Client: Which surface of the target does this binder cover? The target is a GPW/gp25 family protein from Acidobacteriota, and the binder is a 68-residue minibinder.
Target sequence: MQSIAFPMRLQENGLLLRDDKIASLIALLQMMARTPAGSWTACPTFGLRDLFENSRQRADVARLAALRINETFEDLGIDGYTVTEIVREISPGRETDTYSITLENTANTETFTTYVAHEQ
Starting binder sequence: SSSEEFEEELKTVARIFLYALYKKSKSKKEFETAAKQMLKDMRKIFGLTQEQFEALVQVYKEFLAEIQ

Predicted structure:
Amino acid sequence: MQSIAFPMRLQENGLLLRDDKIASLIALLQMMARTPAGSWTACPTFGLRDLFENSRQRADVARLAALRINETFEDLGIDGYTVTEIVREISPGRETDTYSITLENTANTETFTTYVAHEQ
Amino acid sequence: SSSEEFEEELKTVARIFLYALYKKSKSKKEFETAAKQMLKDMRKIFGLTQEQFEALVQVYKEFLAEIQ
Repeated sequence: MQSIAFPMRLQENGLLLRDDKIASLIALLQMMARTPAGSWTACPTFGLRDLFENSRQRADVARLAALRINETFEDLGIDGYTVTEIVREISPGRETDTYSITLENTANTETFTTYVAHEQ
Repeated sequence: SSSEEFEEELKTVARIFLYALYKKSKSKKEFETAAKQMLKDMRKIFGLTQEQFEALVQVYKEFLAEIQ
């Protein structure tokens, strides 16, 4: 009661370690893509929109986005996955940029890829 | 993305943040203060309707029931 640091998360929980952790991470990344960093004071790295809006002016936006996501995972206490690659997919004649985000399971090195879109 | 997809993503992110705040907080009062501010921030950042905000409040109440 006085302290709530006691770890309800050790065995399981329905809040972060639900059966569909991959779906939860995908949802988190979708929200980050919609949010500029600095919007949430408790997690200032949460957000990618500012990077994606400036992509034409910076050569290493994909690398910076990966770093920011992994820092956010650390800040939120999310373990088990690391972003290892982000690739910007340019569609000529379209105003929407698509970023593929590849995450690696740190225990077994299996990967999955998800996609976020940003409208210029 | 449909309104239903956005609401489910929103709830998922709220749960992730509530868990992170719970781990960082040193007292129930500190957690509740931070959580309420987080809900306000989310409403402002995403321009949530009252219905969407009430859904987040319900997620918060369910989280509180789980950590008793």

Consultant: It covers a largely greasy patch with polar edges. One target helix supplies A23, S24, A27, L28, Q30, M31 and R34, the loop after it supplies T35 to C43 and F46, and D75, L76 and I78 lie alongside. The binder's helix 1 does most of the covering: F6, L10, V13, I16 and F17 meet nonpolar target residues, while E9 forms a salt bridge with target R34. Helix 2 adds M38, I45 and F46. Everything here is computed, not measured: the interfaces are model-built, and the binding effects are predictions scored from them.

Client: How is the thermodynamic favourability of binding affected by F to M at position 17, in helix 1, together with S to T at position 27, in a loop?

Consultant: It is predicted to be about unaffected, so the parent sequence stays as it is. F17 lies against target W40, F46 and L76; M17 keeps W40 and L76 but loses F46. S27 has only a marginal contact with target I4, and T27 has none. Binder I45 picks up target T35. Methionine is also large and nonpolar, which probably helps it stand in here, though the paired change hides any separate effects.

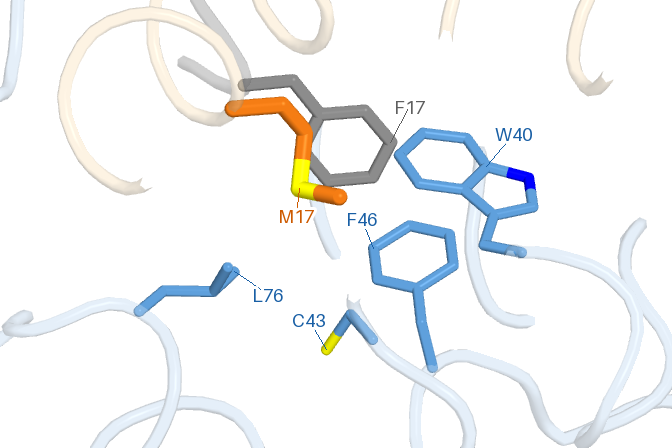
F17M in close-up, with the old side chain in gray, the new one in orange and target residues W40, C43, F46 and L76 in blue. Here and below, any dashes link polar atoms that lie close in one sampled model; the text counts only contacts that most of the models share.

Client: Is binding to the target enhanced by the F to G variant at position 6, near the start of helix 1?

Consultant: No, it is predicted to be diminished. F6 covers target M31 and R34, and G6 reaches neither. A new contact between binder Y19 and target E12 does not make up for that. The likely reason is size: glycine has no side chain to fill the space the phenylalanine leaves. The parent keeps F6.

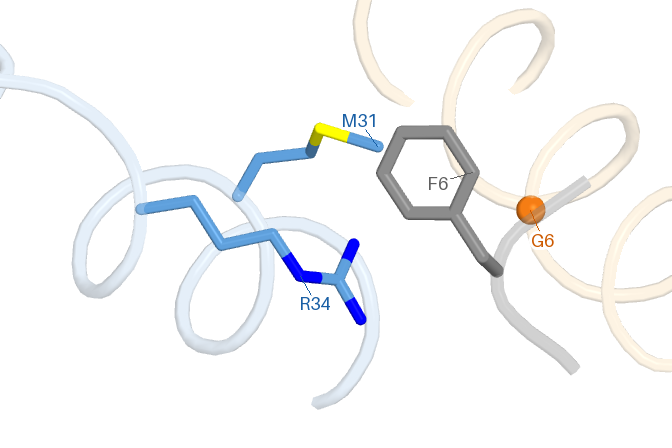
F6G in close-up, beside target residues M31 and R34.

Client: Is E to Q at position 66, in helix 3, an upgrade over the parent sequence for binding?

Consultant: It's a sideways move by prediction, and the parent is retained. E66 has no lasting contact with the target, while Q66 rests against target L10. Glutamine is about the same size as glutamate but uncharged, and one extra contact at the rim seems to count for little.

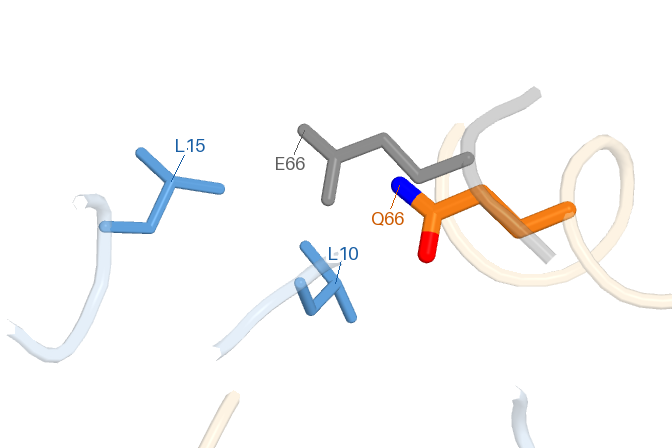
E66Q in close-up, with target residues L10 and L15.

Client: How does Y instead of F at position 17 affect the favourability of binding?

Consultant: It goes down, and the predicted drop is large. Y17 still touches target W40 and L76, but it swaps target F46 for C43. Nearby, binder M38 loses W40, although I16 gains target I78. Tyrosine is phenylalanine plus a hydroxyl, so the probable cost is a polar group placed in a greasy pocket. That also fits the tolerance of nonpolar methionine at this position. F17 stays.

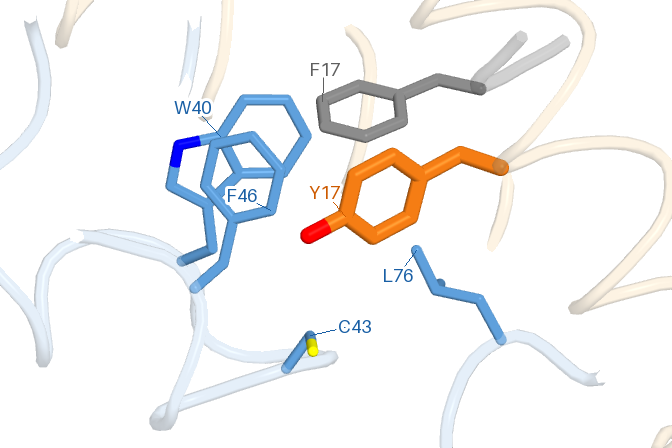
F17Y in close-up, with target residues W40, C43, F46 and L76.

Client: Is binding enhanced by the double mutant with I to M at position 16, in helix 1, and K to Y at position 26, in the loop after it?

Consultant: No, the prediction is diminished binding, and neither substitution is kept. I16 sits on target L28; M16 holds that contact and adds target S24. K26 only grazes target S3, and Y26 loses even that. The contacts therefore don't explain the decline, and the pair cannot say which substitution is responsible.

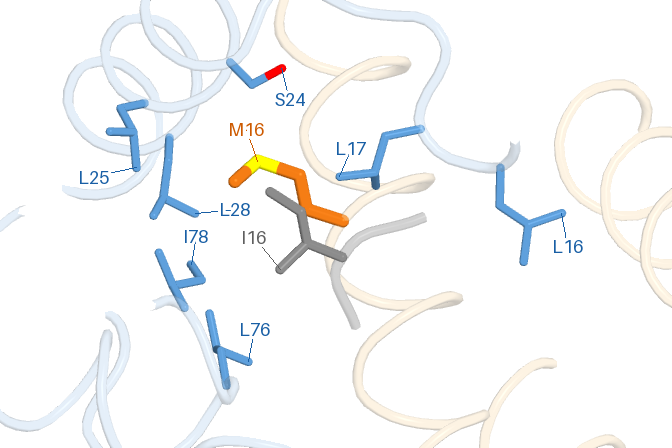
I16M in close-up, with target residues including S24, L28, L76 and I78.

Client: Is K to R at position 26 an upgrade on its own?

Consultant: No, it's predicted to be a sideways move, so K26 remains. The lysine's slight contact with target S3 disappears, with no visible penalty. Arginine keeps the positive charge, and the position appears too peripheral for this exchange to matter.

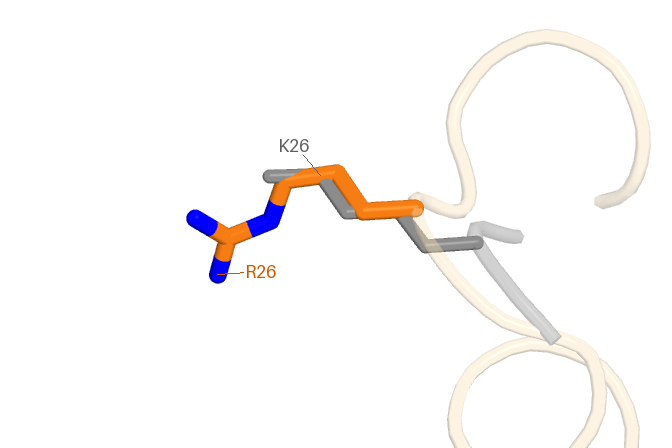
K26R in close-up, where no target residue lies close enough to be drawn.

Client: What happens to the favourability of binding with E to Y at position 8 and V to T at position 13, both in helix 1?

Consultant: It is predicted to go up, plainly, and both substitutions enter the parent sequence. E8 has no steady target contact, whereas Y8 lies against target A27. V13 touches target L28 and M31; T13 keeps both and adds W40. Binder E66 also gains target L10. Exchanging a charge for a large aromatic ring beside A27 probably helps, but the two substitutions arrive together, so neither can claim the gain.

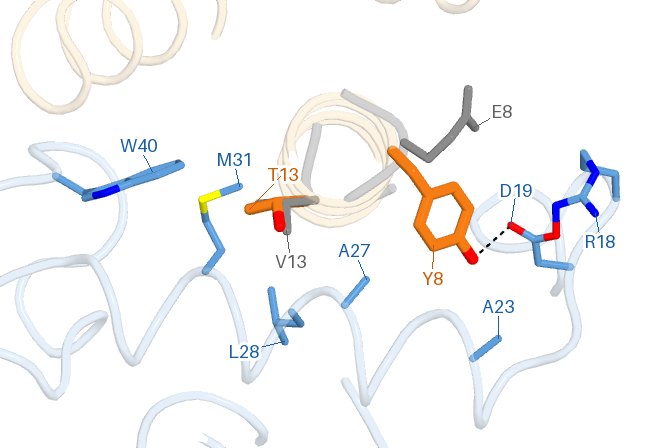
E8Y and V13T in close-up, with target residues including A27, L28, M31 and W40.

Client: With Y8 and T13 now in the parent, is binding enhanced by Y to M at position 8 plus I to L at position 16?

Consultant: No, it is predicted to be strongly diminished. M8 loses target A27, while L16 keeps the S24 and L28 contacts that I16 has in this parent. The whole binder also shifts: T13 loses L28 and W40, and Q37 loses target T41. A new hydrogen bond from K23 to the backbone of target G77 doesn't compensate. The broad shift is the likeliest cause, and it can't be assigned to one substitution. The parent stands.

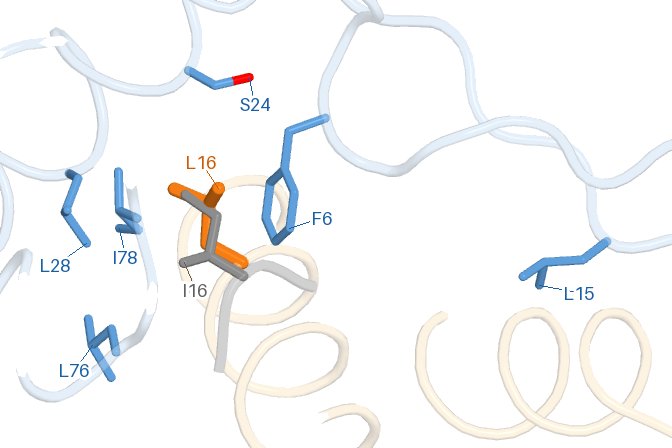
I16L in close-up, with target residues including S24, L28, L76 and I78.

Client: Is T to D at position 12, in helix 1, with Q to F at position 37, in helix 2, an upgrade?

Consultant: No, it's a large downgrade by prediction, and the parent is unchanged. T12 nestles against target S24 and A27, and Q37 against target T41; D12 and F37 retain only faint versions of those contacts. The binder moves as well, costing Y8 its A27 contact, T13 its L28 contact and F63 its contact with target L10. A negative charge beside A27 is a plausible problem, but F37 may share the blame.

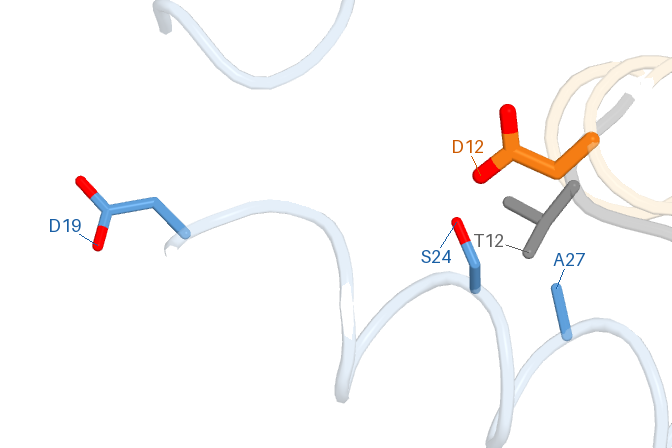
T12D in close-up, with target residues D19, S24 and A27.

Client: How is favourability affected by Y to N at position 8 and T to A at position 12?

Consultant: It is predicted to go down, and neither substitution is carried forward. N8 no longer reaches target A27, and A12 drops S24 and only brushes A27. Further off, Q37 loses target T41, and D41 loses its hydrogen bond to that residue's backbone, while K23 gains one to the backbone of G77. Both new side chains are smaller, which probably leaves A27 less well covered; their shares can't be separated.

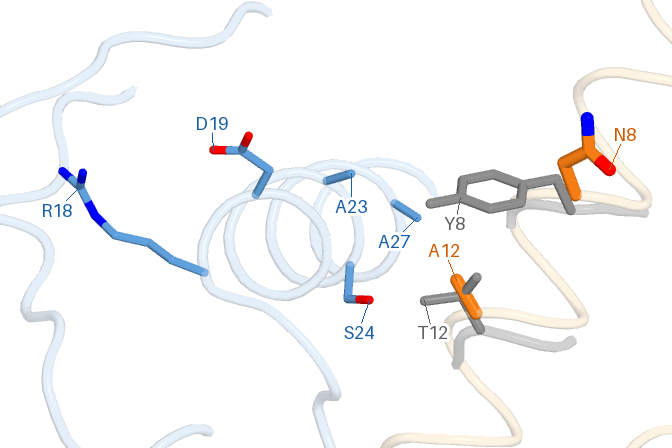
Y8N and T12A in close-up, with target residues including A23, S24 and A27.

Client: Is binding enhanced by Y to L at position 8 with I to M at position 67, in helix 3?

Consultant: No, it is predicted to be diminished, so Y8 and I67 stay. L8 has no steady contact where Y8 meets target A27. M67 loses I67's contact with target L10, and neighbouring E66 loses L10 too. Leucine is nonpolar but smaller than tyrosine, so reach may matter at position 8, though the loss around L10 could contribute.

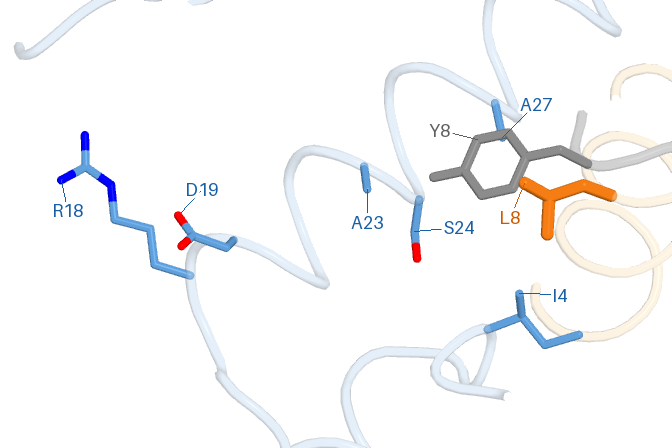
Y8L in close-up, with target residues including A23, S24 and A27.

Client: Is F to M at position 6 with F to R at position 63, in helix 3, an upgrade over the parent?

Consultant: No, it's a predicted downgrade, and the parent remains. Yet M6 still covers target M31 and R34, and R63 still touches target L10. E9 even gains M31, and binder F46 gains W40. The contact list doesn't account for the result. A positive charge beside greasy L10 is one possible cost, but the pair leaves that open.

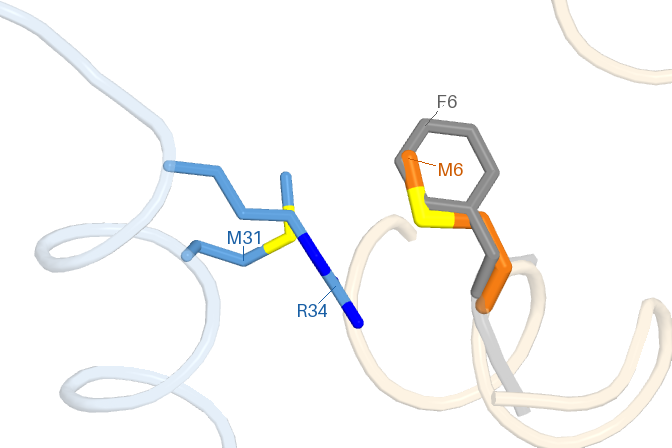
F6M in close-up, beside target residues M31 and R34.

Client: What does L to D at position 21, late in helix 1, do to favourability alongside K to S at position 26?

Consultant: It is predicted to go down, and neither is adopted. L21 barely meets target A42 and K26 barely meets target Q2; both contacts vanish. More is lost elsewhere: T13 from W40, Q37 from T41, and D41's hydrogen bond to the T41 backbone. Swapping a nonpolar side chain for a charged one at position 21 may be the disturbance, but S26 was not tried alone.

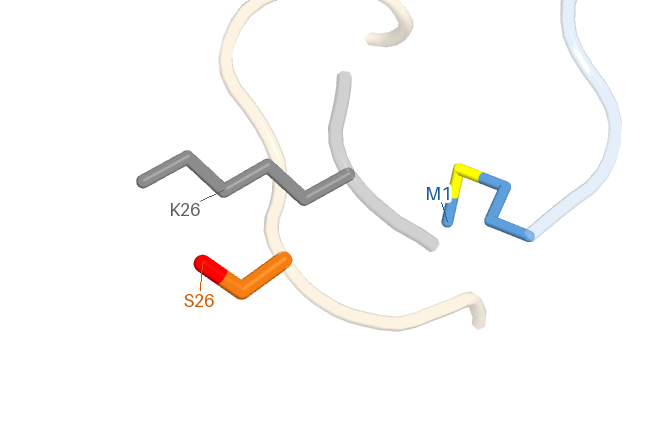
K26S in close-up, with target residue M1.

Client: Is binding enhanced by F to L at position 31, in helix 2?

Consultant: No, it is predicted to be essentially unaltered, and F31 stays. Neither side chain has a steady target contact. The only change is that E66 loses target L10. Trading one nonpolar residue for another away from the interface would be expected to do little.

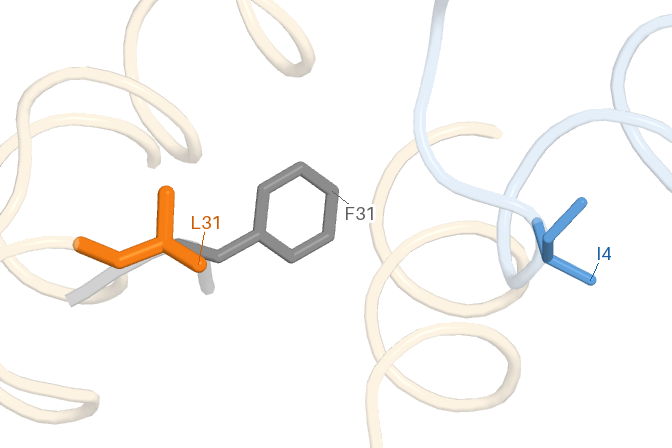
F31L in close-up, with target residue I4.

Client: Is M to I at position 42, in helix 2, an upgrade?

Consultant: Yes, it's a plain upgrade by prediction, and I42 joins the parent sequence. Both side chains rest on target W40. With I42 in place, T13 also reaches target F46, while E66 loses L10. Isoleucine is compact and nonpolar, which may suit the space beside the tryptophan, but the contacts explain only part of the gain.

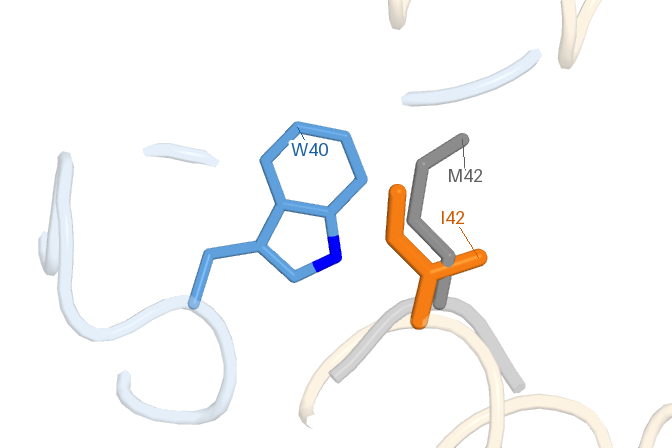
M42I in close-up, beside target residue W40.

Client: Starting from the parent with I42, how do A to K at position 20, in helix 1, and F to L at position 46, in helix 2, affect favourability?

Consultant: It goes down by a large predicted margin, so both are dropped. A20 lies on target L76; K20 instead meets target A42 and hydrogen-bonds to the backbone of D75, a bond K24 gives up. L46 keeps target M31 but loses R34. The binder shifts, I16 trades S24 for L15 and L76, and D41 loses its hydrogen bond to the T41 backbone. Leucine's smaller size may explain the lost R34 contact, but the overall fall belongs to the pair.

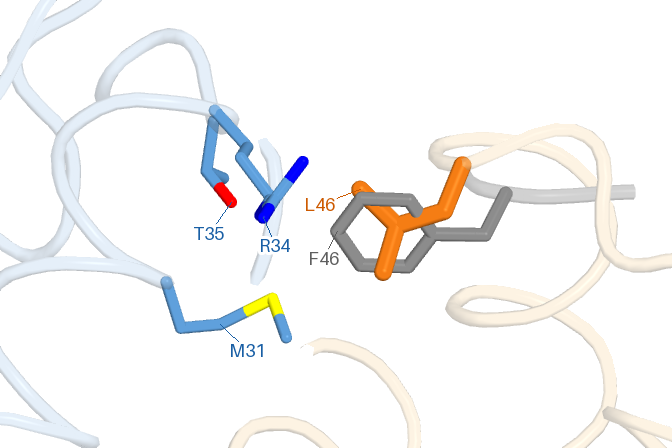
F46L in close-up, with target residues M31, R34 and T35.

Client: Is binding enhanced by A to K at position 20 alone?

Consultant: No, it is predicted to be diminished, plainly but less severely than in the pair. K20 stays on target L76, yet I16 swaps S24 for L15, and K24 loses its hydrogen bond to the D75 backbone. Y19 gains target G14. A long, charged side chain probably fits poorly where a small, nonpolar one sits. A20 is retained.

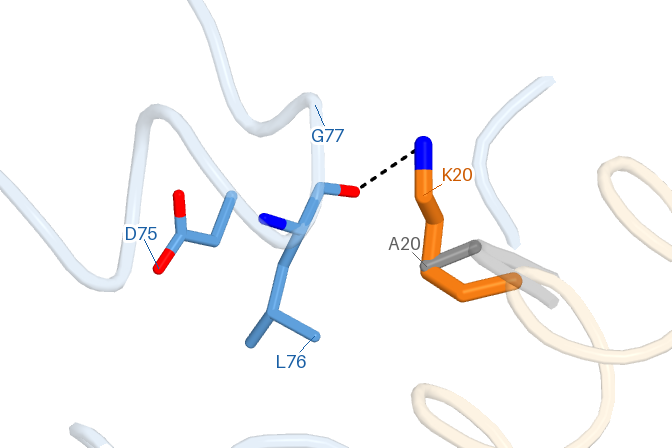
A20K in close-up, with target residues D75, L76 and G77.

Client: Is Y to L at position 8 with E to K at position 9, its neighbour in helix 1, an upgrade?

Consultant: No, it's a predicted downgrade, and the parent holds. L8 again fails to keep target A27. K9 still touches A27 and Q30 but loses E9's salt bridge with target R34. Placing positive lysine near positive arginine replaces attraction with likely repulsion, although L8 may add to the cost.

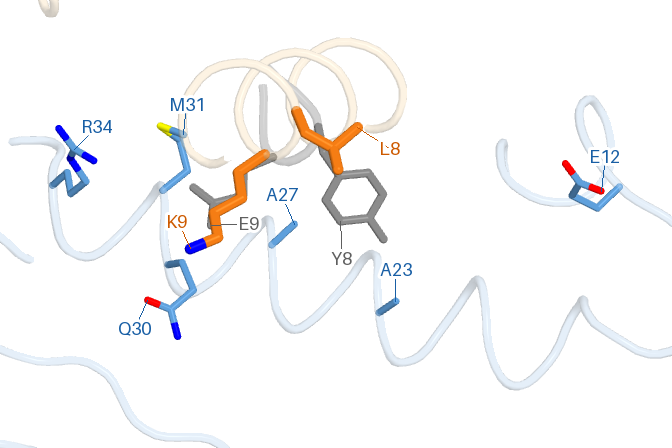
Y8L and E9K in close-up, with target residues including A27, Q30, M31 and R34.

Client: And the favourability with I to M at position 16 and D to P at position 41, in helix 2?

Consultant: It is predicted to go down sharply, and neither substitution is kept. M16 holds S24 and L28 and even adds target I78. D41, however, touches W40 and hydrogen-bonds to both the backbone and side chain of target T41; P41 has no steady contact at all. Proline's side chain cannot form those hydrogen bonds, a likely major cost, though M16 is not cleared.

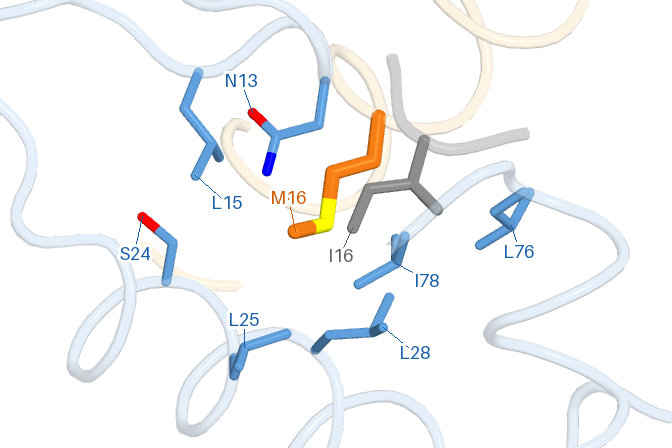
I16M in close-up, with target residues including S24, L28, L76 and I78.

Client: Which sequence is the overall best?

Consultant: The parent carrying E to Y at position 8, V to T at position 13 and M to I at position 42. It is predicted to bind far better than the starting design, with a confidently modelled interface. Whether it binds in reality is unknown.
Final binder sequence: SSSEEFEYELKTTARIFLYALYKKSKSKKEFETAAKQMLKDIRKIFGLTQEQFEALVQVYKEFLAEIQ

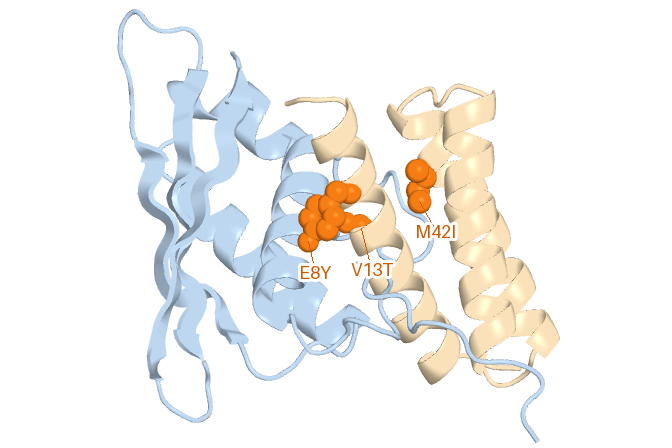
The whole final complex, with the target in pale blue, the binder in pale orange and the side chains that differ from the start as orange spheres.

Client: What, then, does this target want from a binder?

Consultant: The predictions favor a mostly nonpolar helix 1 with a few well-placed polar groups. Position 6 needs a side chain with bulk over M31 and R34; glycine fails, and methionine is unproven because it came with another change. Position 17 wants a large, nonpolar side chain among W40, F46 and L76, without tyrosine's hydroxyl. Position 20 should stay small and uncharged beside L76.

At position 8, tyrosine covers A27; methionine, asparagine and leucine all lose that contact, though always in company. Threonine suits position 12, and aspartate or alanine there coincides with weaker predictions. Threonine at 13 belongs to a winning pair, so its own value is unsettled. Isoleucine at 16 is the safe choice, since methionine and leucine appear only in losing pairs.

Keep a negative charge at position 9 for R34, and D41 for T41. In helix 2, isoleucine at 42 suits W40, and phenylalanine at 46 covers M31 and R34. Avoid charges against the greasy surface, and don't judge by contacts alone: several mutants keep or gain them and are still predicted to bind less well. Exchanges at the rim, such as E66Q and K26R, seem to matter little.